A helical minibinder against a PA2169 family protein

The surface covered by the binder was a long, helical face of a PA2169 family four-helix-bundle protein from Catalimonadaceae, rich in glutamates toward one end and more hydrophobic toward the other. The 84-residue binder lay against it with its first and third helices. All structures and binding outcomes here were computed, not measured.

Target sequence, possibly one domain of the protein: METNKQAIKILNELLKKNYDAIRGYYEAAENVRSSLLASFLEQNAEIRQGYAEEIMDEVYALNGEPVESTSLASNLHRAWINLKTAIVNDKEEAVLEECIRGEKAALDDYEKALMNESLPITTMELLEEQRDQIAATLDELRSMEEAVD

Starting binder: MLTREERRIKRLIKRLQRRVRMLMAALKNSDSEEAKEFIKLLEEAFKILRKAAKSGKLTPEEYEKVKKIQAKAFELVKELLKEE

Backbone model:
């Protein structure tokens, strides 16, 4: 069906962004001094891995082919491009600001995807669930930033 | 074959399990007695979620208990971070 083709395209675009976020969080975790903060950032990478797996499952359920994460391994990604600058400045707050920026971009991406009125109900439900969790993660990152300030 | 609702519950349980595991890992970076107490509470939450994963069911009471433990554990993570 044509609605599945559009849903698969939208899901694969979000999948690419989740792969970007996974790499961004792991890099952030490797470059903070606090072991507590590093564990929290690794937690967010693992959460994003969970979203990627759920998106892949939905793409398969729609008879599509999920994009592979390896196609993005060597590229700088727009939502996370300032992370390397934050790391060089050796400020944990600046690293958290880039993670916050990444989650805000993801929230926008999910909201735009959900504006598509022809998504299958299973796709809509999945993306609404992930959008709500992204919003919660954003709140947590803001409170963690306040804690390190 | 799982129904749509059963798939949603399975996702919920997996997400809760992942968060319990991650909070435990974060708190294991601290030697504080409060962190040790919350690790034990998170282990109890994990037992609830393991049972729920097997049954495919999570009661509202079980859900709220797990969420409360997770929220308090996250607050402790923030407190410990401030002390660094």

Each mutant carried replacements in the binder and was compared with the incumbent, the best design so far.

The first mutant, p.Arg7His with p.Phe74Arg, was predicted to diminish binding. Position 7 had only grazed the target. Phe74, in the third helix, had rested against target Phe40, Glu140 and Met144. Arginine formed a salt bridge with Glu140 but left the hydrophobic residues, apparently a poor exchange.

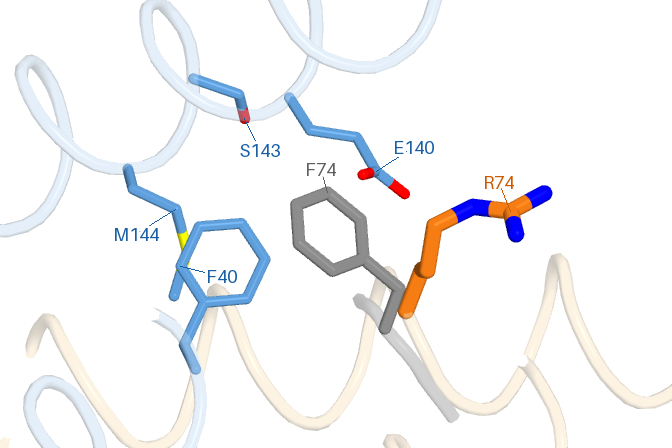
The p.Phe74Arg replacement near target Phe40, Glu140 and Met144, with the old side chain gray, the new one orange and target residues blue. These views use one predicted model apiece and draw its polar contacts as dashes; some don't hold up in repeat predictions, and the text doesn't count them.

Pairing p.Asn29Asp with p.Phe74Asn diminished predicted binding sharply. Asn29, in the first helix, had touched target Ser35 and Leu36. Neither new side chain held a steady contact, so either loss could have mattered.

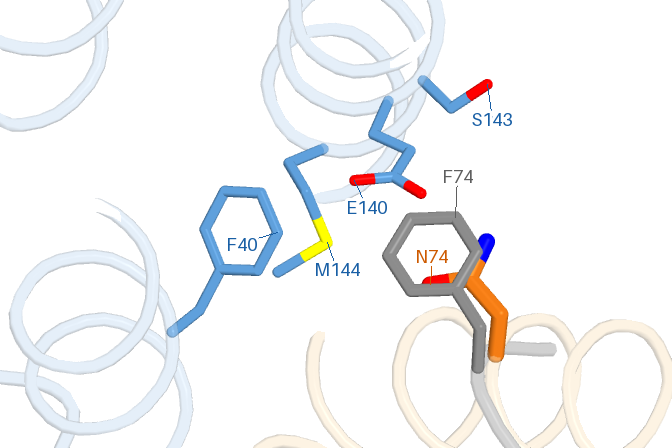
The p.Phe74Asn replacement near target Phe40, Glu140 and Met144.

Next came p.Met22Ala with p.Asn29His, predicted to boost binding. Alanine kept methionine's contact with target Gln43, while histidine stayed against target Ser35 and Leu36 and added a hydrogen bond to the serine. Binder Arg19 also gained hydrogen bonding to target Gln133. Added polar contacts may have helped, and both replacements entered the incumbent.

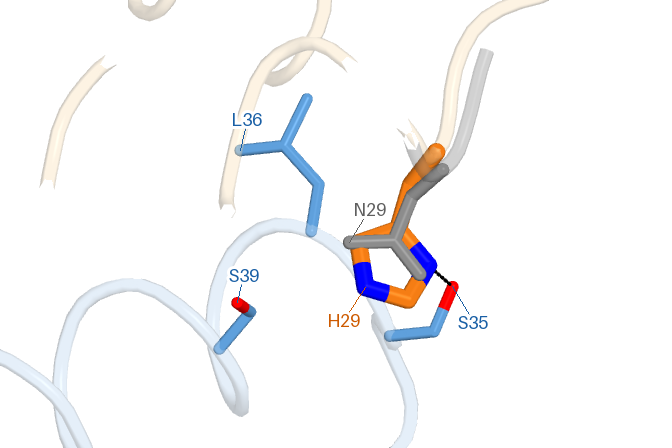
The p.Asn29His replacement beside target Ser35, Leu36 and Ser39.

With p.Arg15Tyr and p.Leu81Ile, predicted binding held about level. Tyrosine gave up salt bridges to target Glu54 and Glu129 but lay against target Ile47 and Gln133. Near the end of the third helix, isoleucine kept target Leu37 and Met144 and exchanged Val148 for Leu36, a similarly hydrophobic setting. The incumbent stayed.

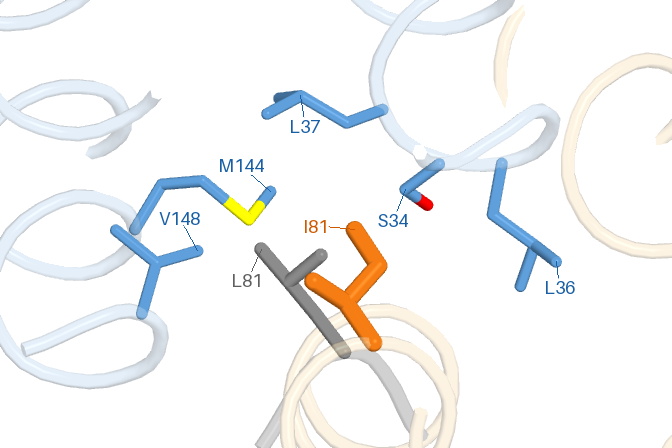
The p.Leu81Ile replacement among target Leu36, Leu37, Met144 and Val148.

The combination of p.Arg19Asp and p.Leu80Ile was predicted to diminish binding greatly, and the mutant could not be placed reliably. Arg19 had formed a salt bridge with target Glu140 and hydrogen bonds with target Gln133 and Thr137, while Leu80 had touched target Leu36. Aspartate near Glu140 plausibly brought repulsion, though the isoleucine could have contributed.

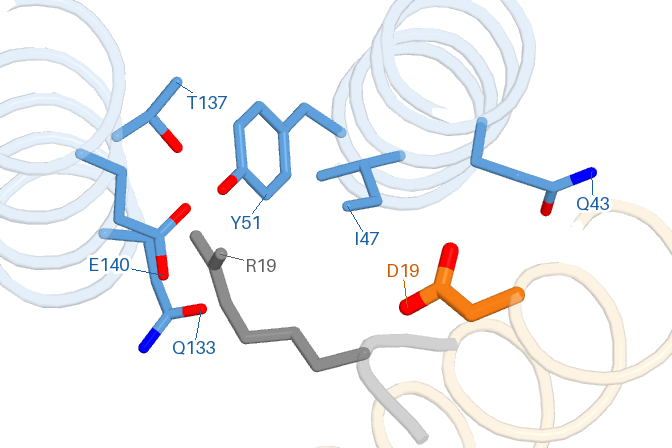
The p.Arg19Asp replacement, overlaid on the earlier pose, near target Gln133, Thr137 and Glu140.

Introducing p.Ala22Tyr and p.Leu81Ala left predicted binding essentially unchanged. Tyrosine extended beyond target Gln43 to Ser39 and Phe40, whereas alanine lost target Leu37, Met144 and Val148 and touched only Leu36. The gain may have offset the loss, and neither replacement was kept.

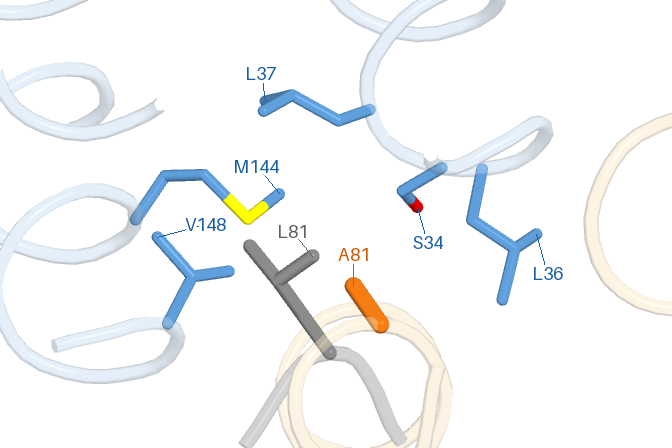
The p.Leu81Ala replacement near target Leu36, Leu37, Met144 and Val148.

A mutant bearing p.Arg4Gln, p.Arg7Phe and p.Ala26Gly was predicted to diminish binding. At the start of the first helix, glutamine reduced Arg4's salt bridge with target Glu125 to a hydrogen bond, and phenylalanine found no steady partner. Glycine only skimmed target Leu36, where alanine's methyl had rested, and may also have loosened the helix.

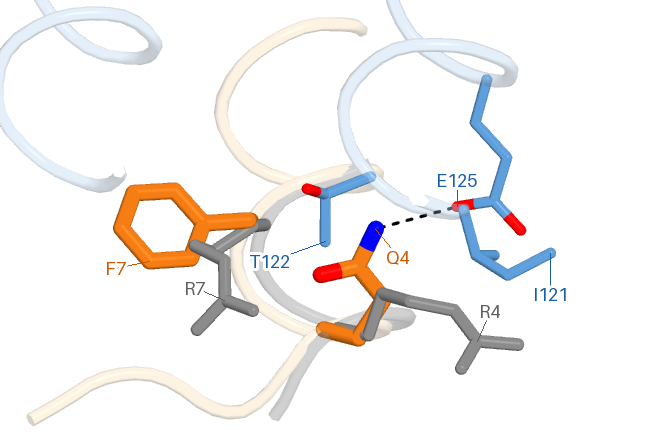
The p.Arg4Gln and p.Arg7Phe replacements near target Ile121, Thr122 and Glu125.

Together, p.Arg4His, p.Phe74Glu and p.Val77Arg diminished predicted binding severely, leaving no dependable model of the complex. Arg4 had paired with target Glu125, and Val77 had brushed target Leu36 and Met144. Charges in the hydrophobic region were a likely problem, particularly a glutamate replacing the ring beside target Glu140.

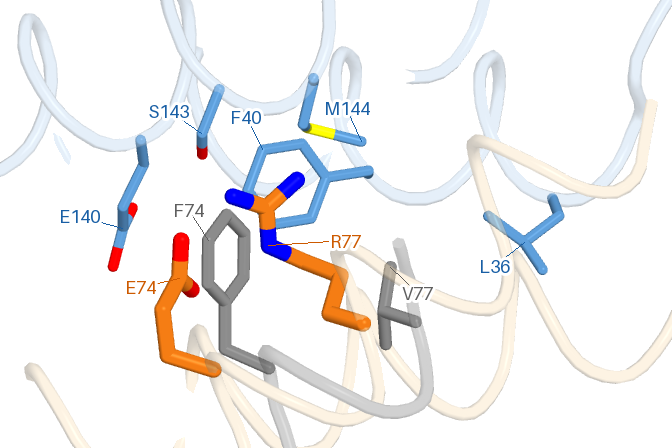
The p.Phe74Glu and p.Val77Arg replacements, overlaid on the earlier pose, near target Leu36, Phe40, Glu140 and Met144.

For p.Arg4Gln, p.Ala26Gly and p.Phe74Val, the prediction was greatly diminished binding. The salt bridge to target Glu125 again became a hydrogen bond, and glycine's backbone bonded to target Ser39. Valine lost target Phe40 and Met144 and scarcely reached Glu140. The earlier mutant sharing the first two replacements had suffered less, suggesting that position 74 needed size as well as hydrophobicity.

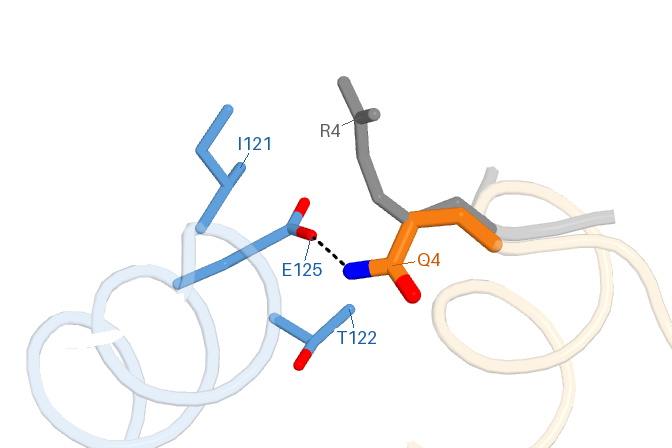
The p.Arg4Gln replacement near target Ile121, Thr122 and Glu125.

Predicted binding hardly moved with p.Ala22Leu, p.His29Met and p.Val77Met. Leucine added target Glu46 to its Gln43 contact, and Met77 reached target Phe40. Met29 still touched target Ser35 but lost the hydrogen bond and the Leu36 contact. These changes may have balanced, and the incumbent remained.

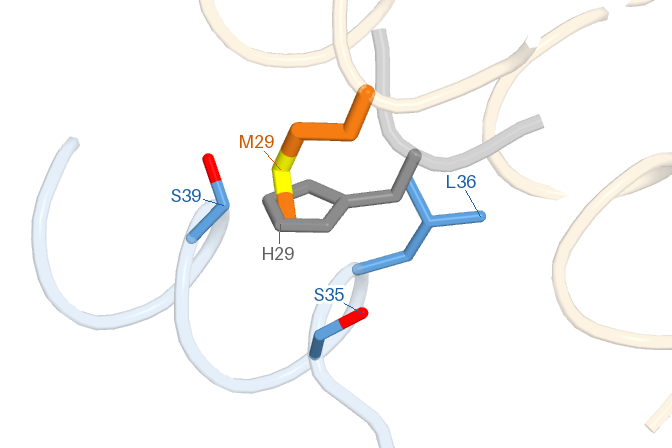
The p.His29Met replacement beside target Ser35, Leu36 and Ser39.

Combining p.Arg15Tyr, p.Leu23Tyr and p.Lys78Val was predicted to boost binding. Tyr15 again traded salt bridges for contact with target Ile47 and Gln133, and Val78 only brushed target Ser143, which lysine had leaned against. Leu23 had lacked a steady partner, but Tyr23 set its ring against target Phe40 and hydrogen bonded to target Glu140. That fit to a mixed aromatic and acidic site offered a plausible, though unisolated, explanation. All three replacements joined the incumbent.

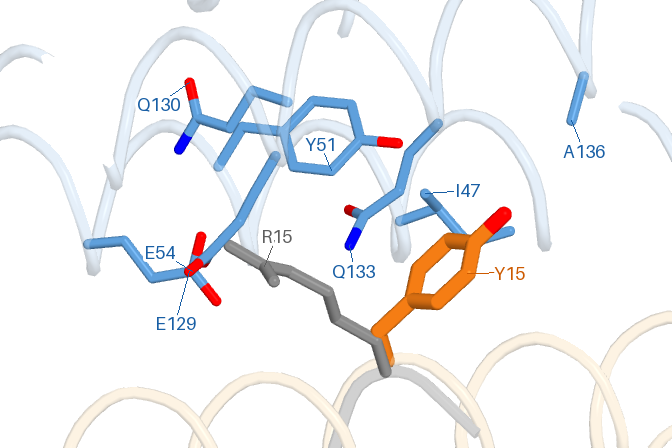
The p.Arg15Tyr replacement near target Ile47, Glu54, Glu129 and Gln133.

The mutant with p.His29Val and p.Lys82Arg showed no clear change in predicted binding and was set aside. Valine lost histidine's hydrogen bonds to target Ser35 and Ser39 but stayed against Ser35 and Leu36, while arginine touched target Ala147 as lysine had. Those hydrogen bonds thus appeared dispensable.

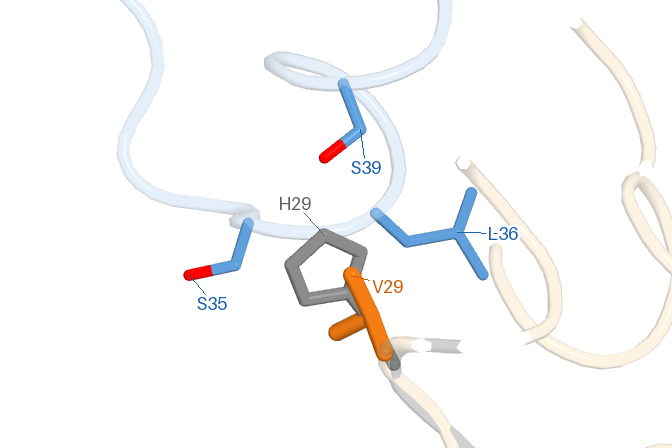
The p.His29Val replacement beside target Ser35, Leu36 and Ser39.

With p.Arg11Glu and p.Phe74Tyr, binding was predicted to diminish steeply. Glu11, in the first helix, lost arginine's salt bridge to target Glu129 and put a like charge near target Glu54. Tyr74 hydrogen bonded to target Ser143 but left Phe40 and Met144. Repulsion and lost hydrophobic contact could both have contributed.

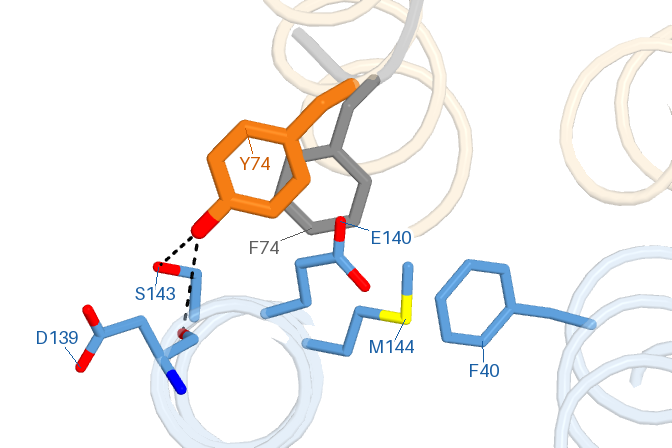
The p.Phe74Tyr replacement near target Phe40, Glu140, Ser143 and Met144.

Making p.Arg8Asn and p.Arg19Tyr diminished predicted binding. Asparagine lost Arg8's salt bridges to target Glu125 and Glu129. Tyr19 met target Phe40 but offered target Glu140 a hydrogen bond in place of a salt bridge. The binder shifted, and its Arg4 moved to target Glu128 and Glu129, apparently without making up for the lost charges.

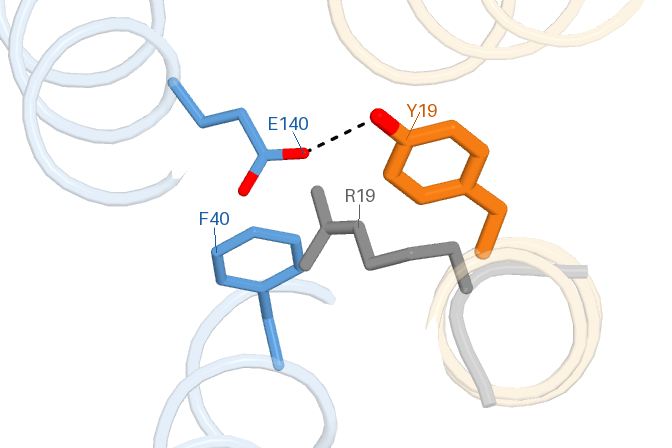
The p.Arg19Tyr replacement near target Phe40 and Glu140, with the old binder overlaid on the new pose.

The set of p.Arg11Tyr, p.Ala22Leu and p.Leu81Trp was predicted to diminish binding. Leu22 kept alanine's partners, and tryptophan exchanged target Leu36 for Leu37 and Leu96 while hydrogen bonding to target Glu92. Tyr11 lost the salt bridge to target Glu129, and binder Arg8 lost its own to target Glu125. New salt bridges formed elsewhere, however, so the contacts did not fully explain the result.

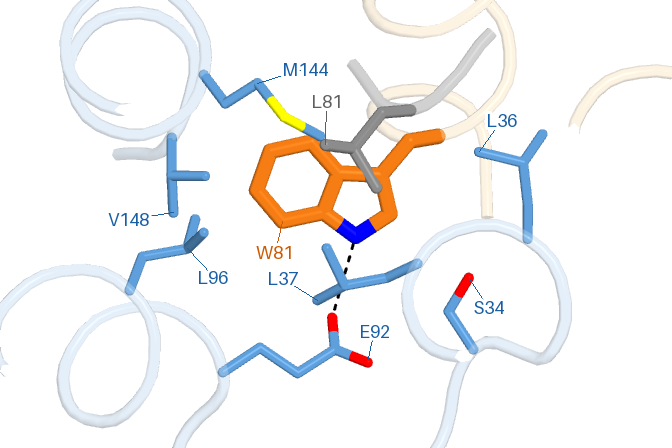
The p.Leu81Trp replacement among target Leu37, Glu92, Leu96, Met144 and Val148.

Under p.Arg8Lys, p.Ile9Thr and p.His29Gln, predicted binding stayed much the same. Lysine kept the salt bridge to target Glu125, though not to Glu129, and position 9 had no steady contact before or after. Glutamine preserved hydrogen bonds to target Ser35 and Ser39. This largely conserved chemistry likely explained the tie, and the incumbent stood.

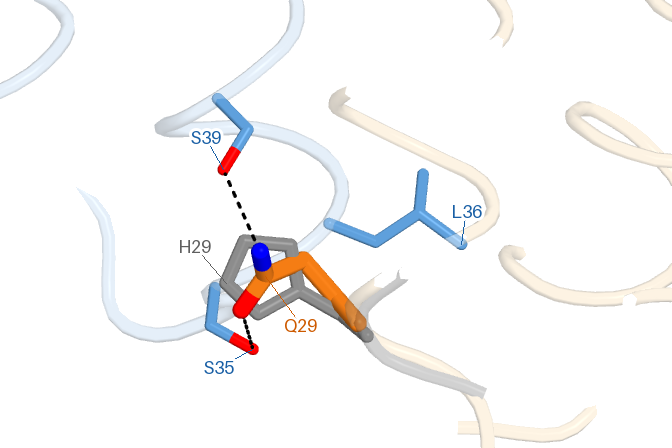
The p.His29Gln replacement beside target Ser35, Leu36 and Ser39.

The best design overall carried p.Arg15Tyr, p.Met22Ala, p.Leu23Tyr, p.Asn29His and p.Lys78Val. It was predicted to bind far better than the starting binder, with a confidently modelled interface.

Final binder: MLTREERRIKRLIKYLQRRVRAYMAALKHSDSEEAKEFIKLLEEAFKILRKAAKSGKLTPEEYEKVKKIQAKAFELVVELLKEE

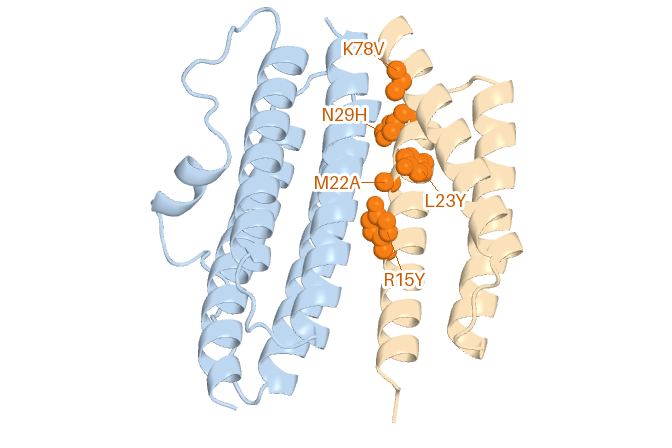
The final complex, with the target pale blue, the binder pale orange and side chains differing from the start as orange spheres.

Because replacements always came in groups, the lessons for single positions remained inferences. The predictions favored positive side chains at binder positions 4, 8 and 11, facing target Glu125 and Glu129, and at 19, facing target Glu140. They favored phenylalanine at binder position 74, against target Phe40 and Met144, since every mutant that changed it fared worse. Tyrosines at binder positions 23 and 15 appeared to suit target Phe40 and Ile47, respectively, and alanine at 26 suited target Leu36.

Binder positions 22 and 29 accepted varied side chains, and 81 tolerated smaller hydrophobic ones in the combinations tried. The predictions argued against acidic residues facing the target's glutamates, glycine at binder position 26, and trading the hydrophobic contact with target Phe40 and Met144 for a polar bond.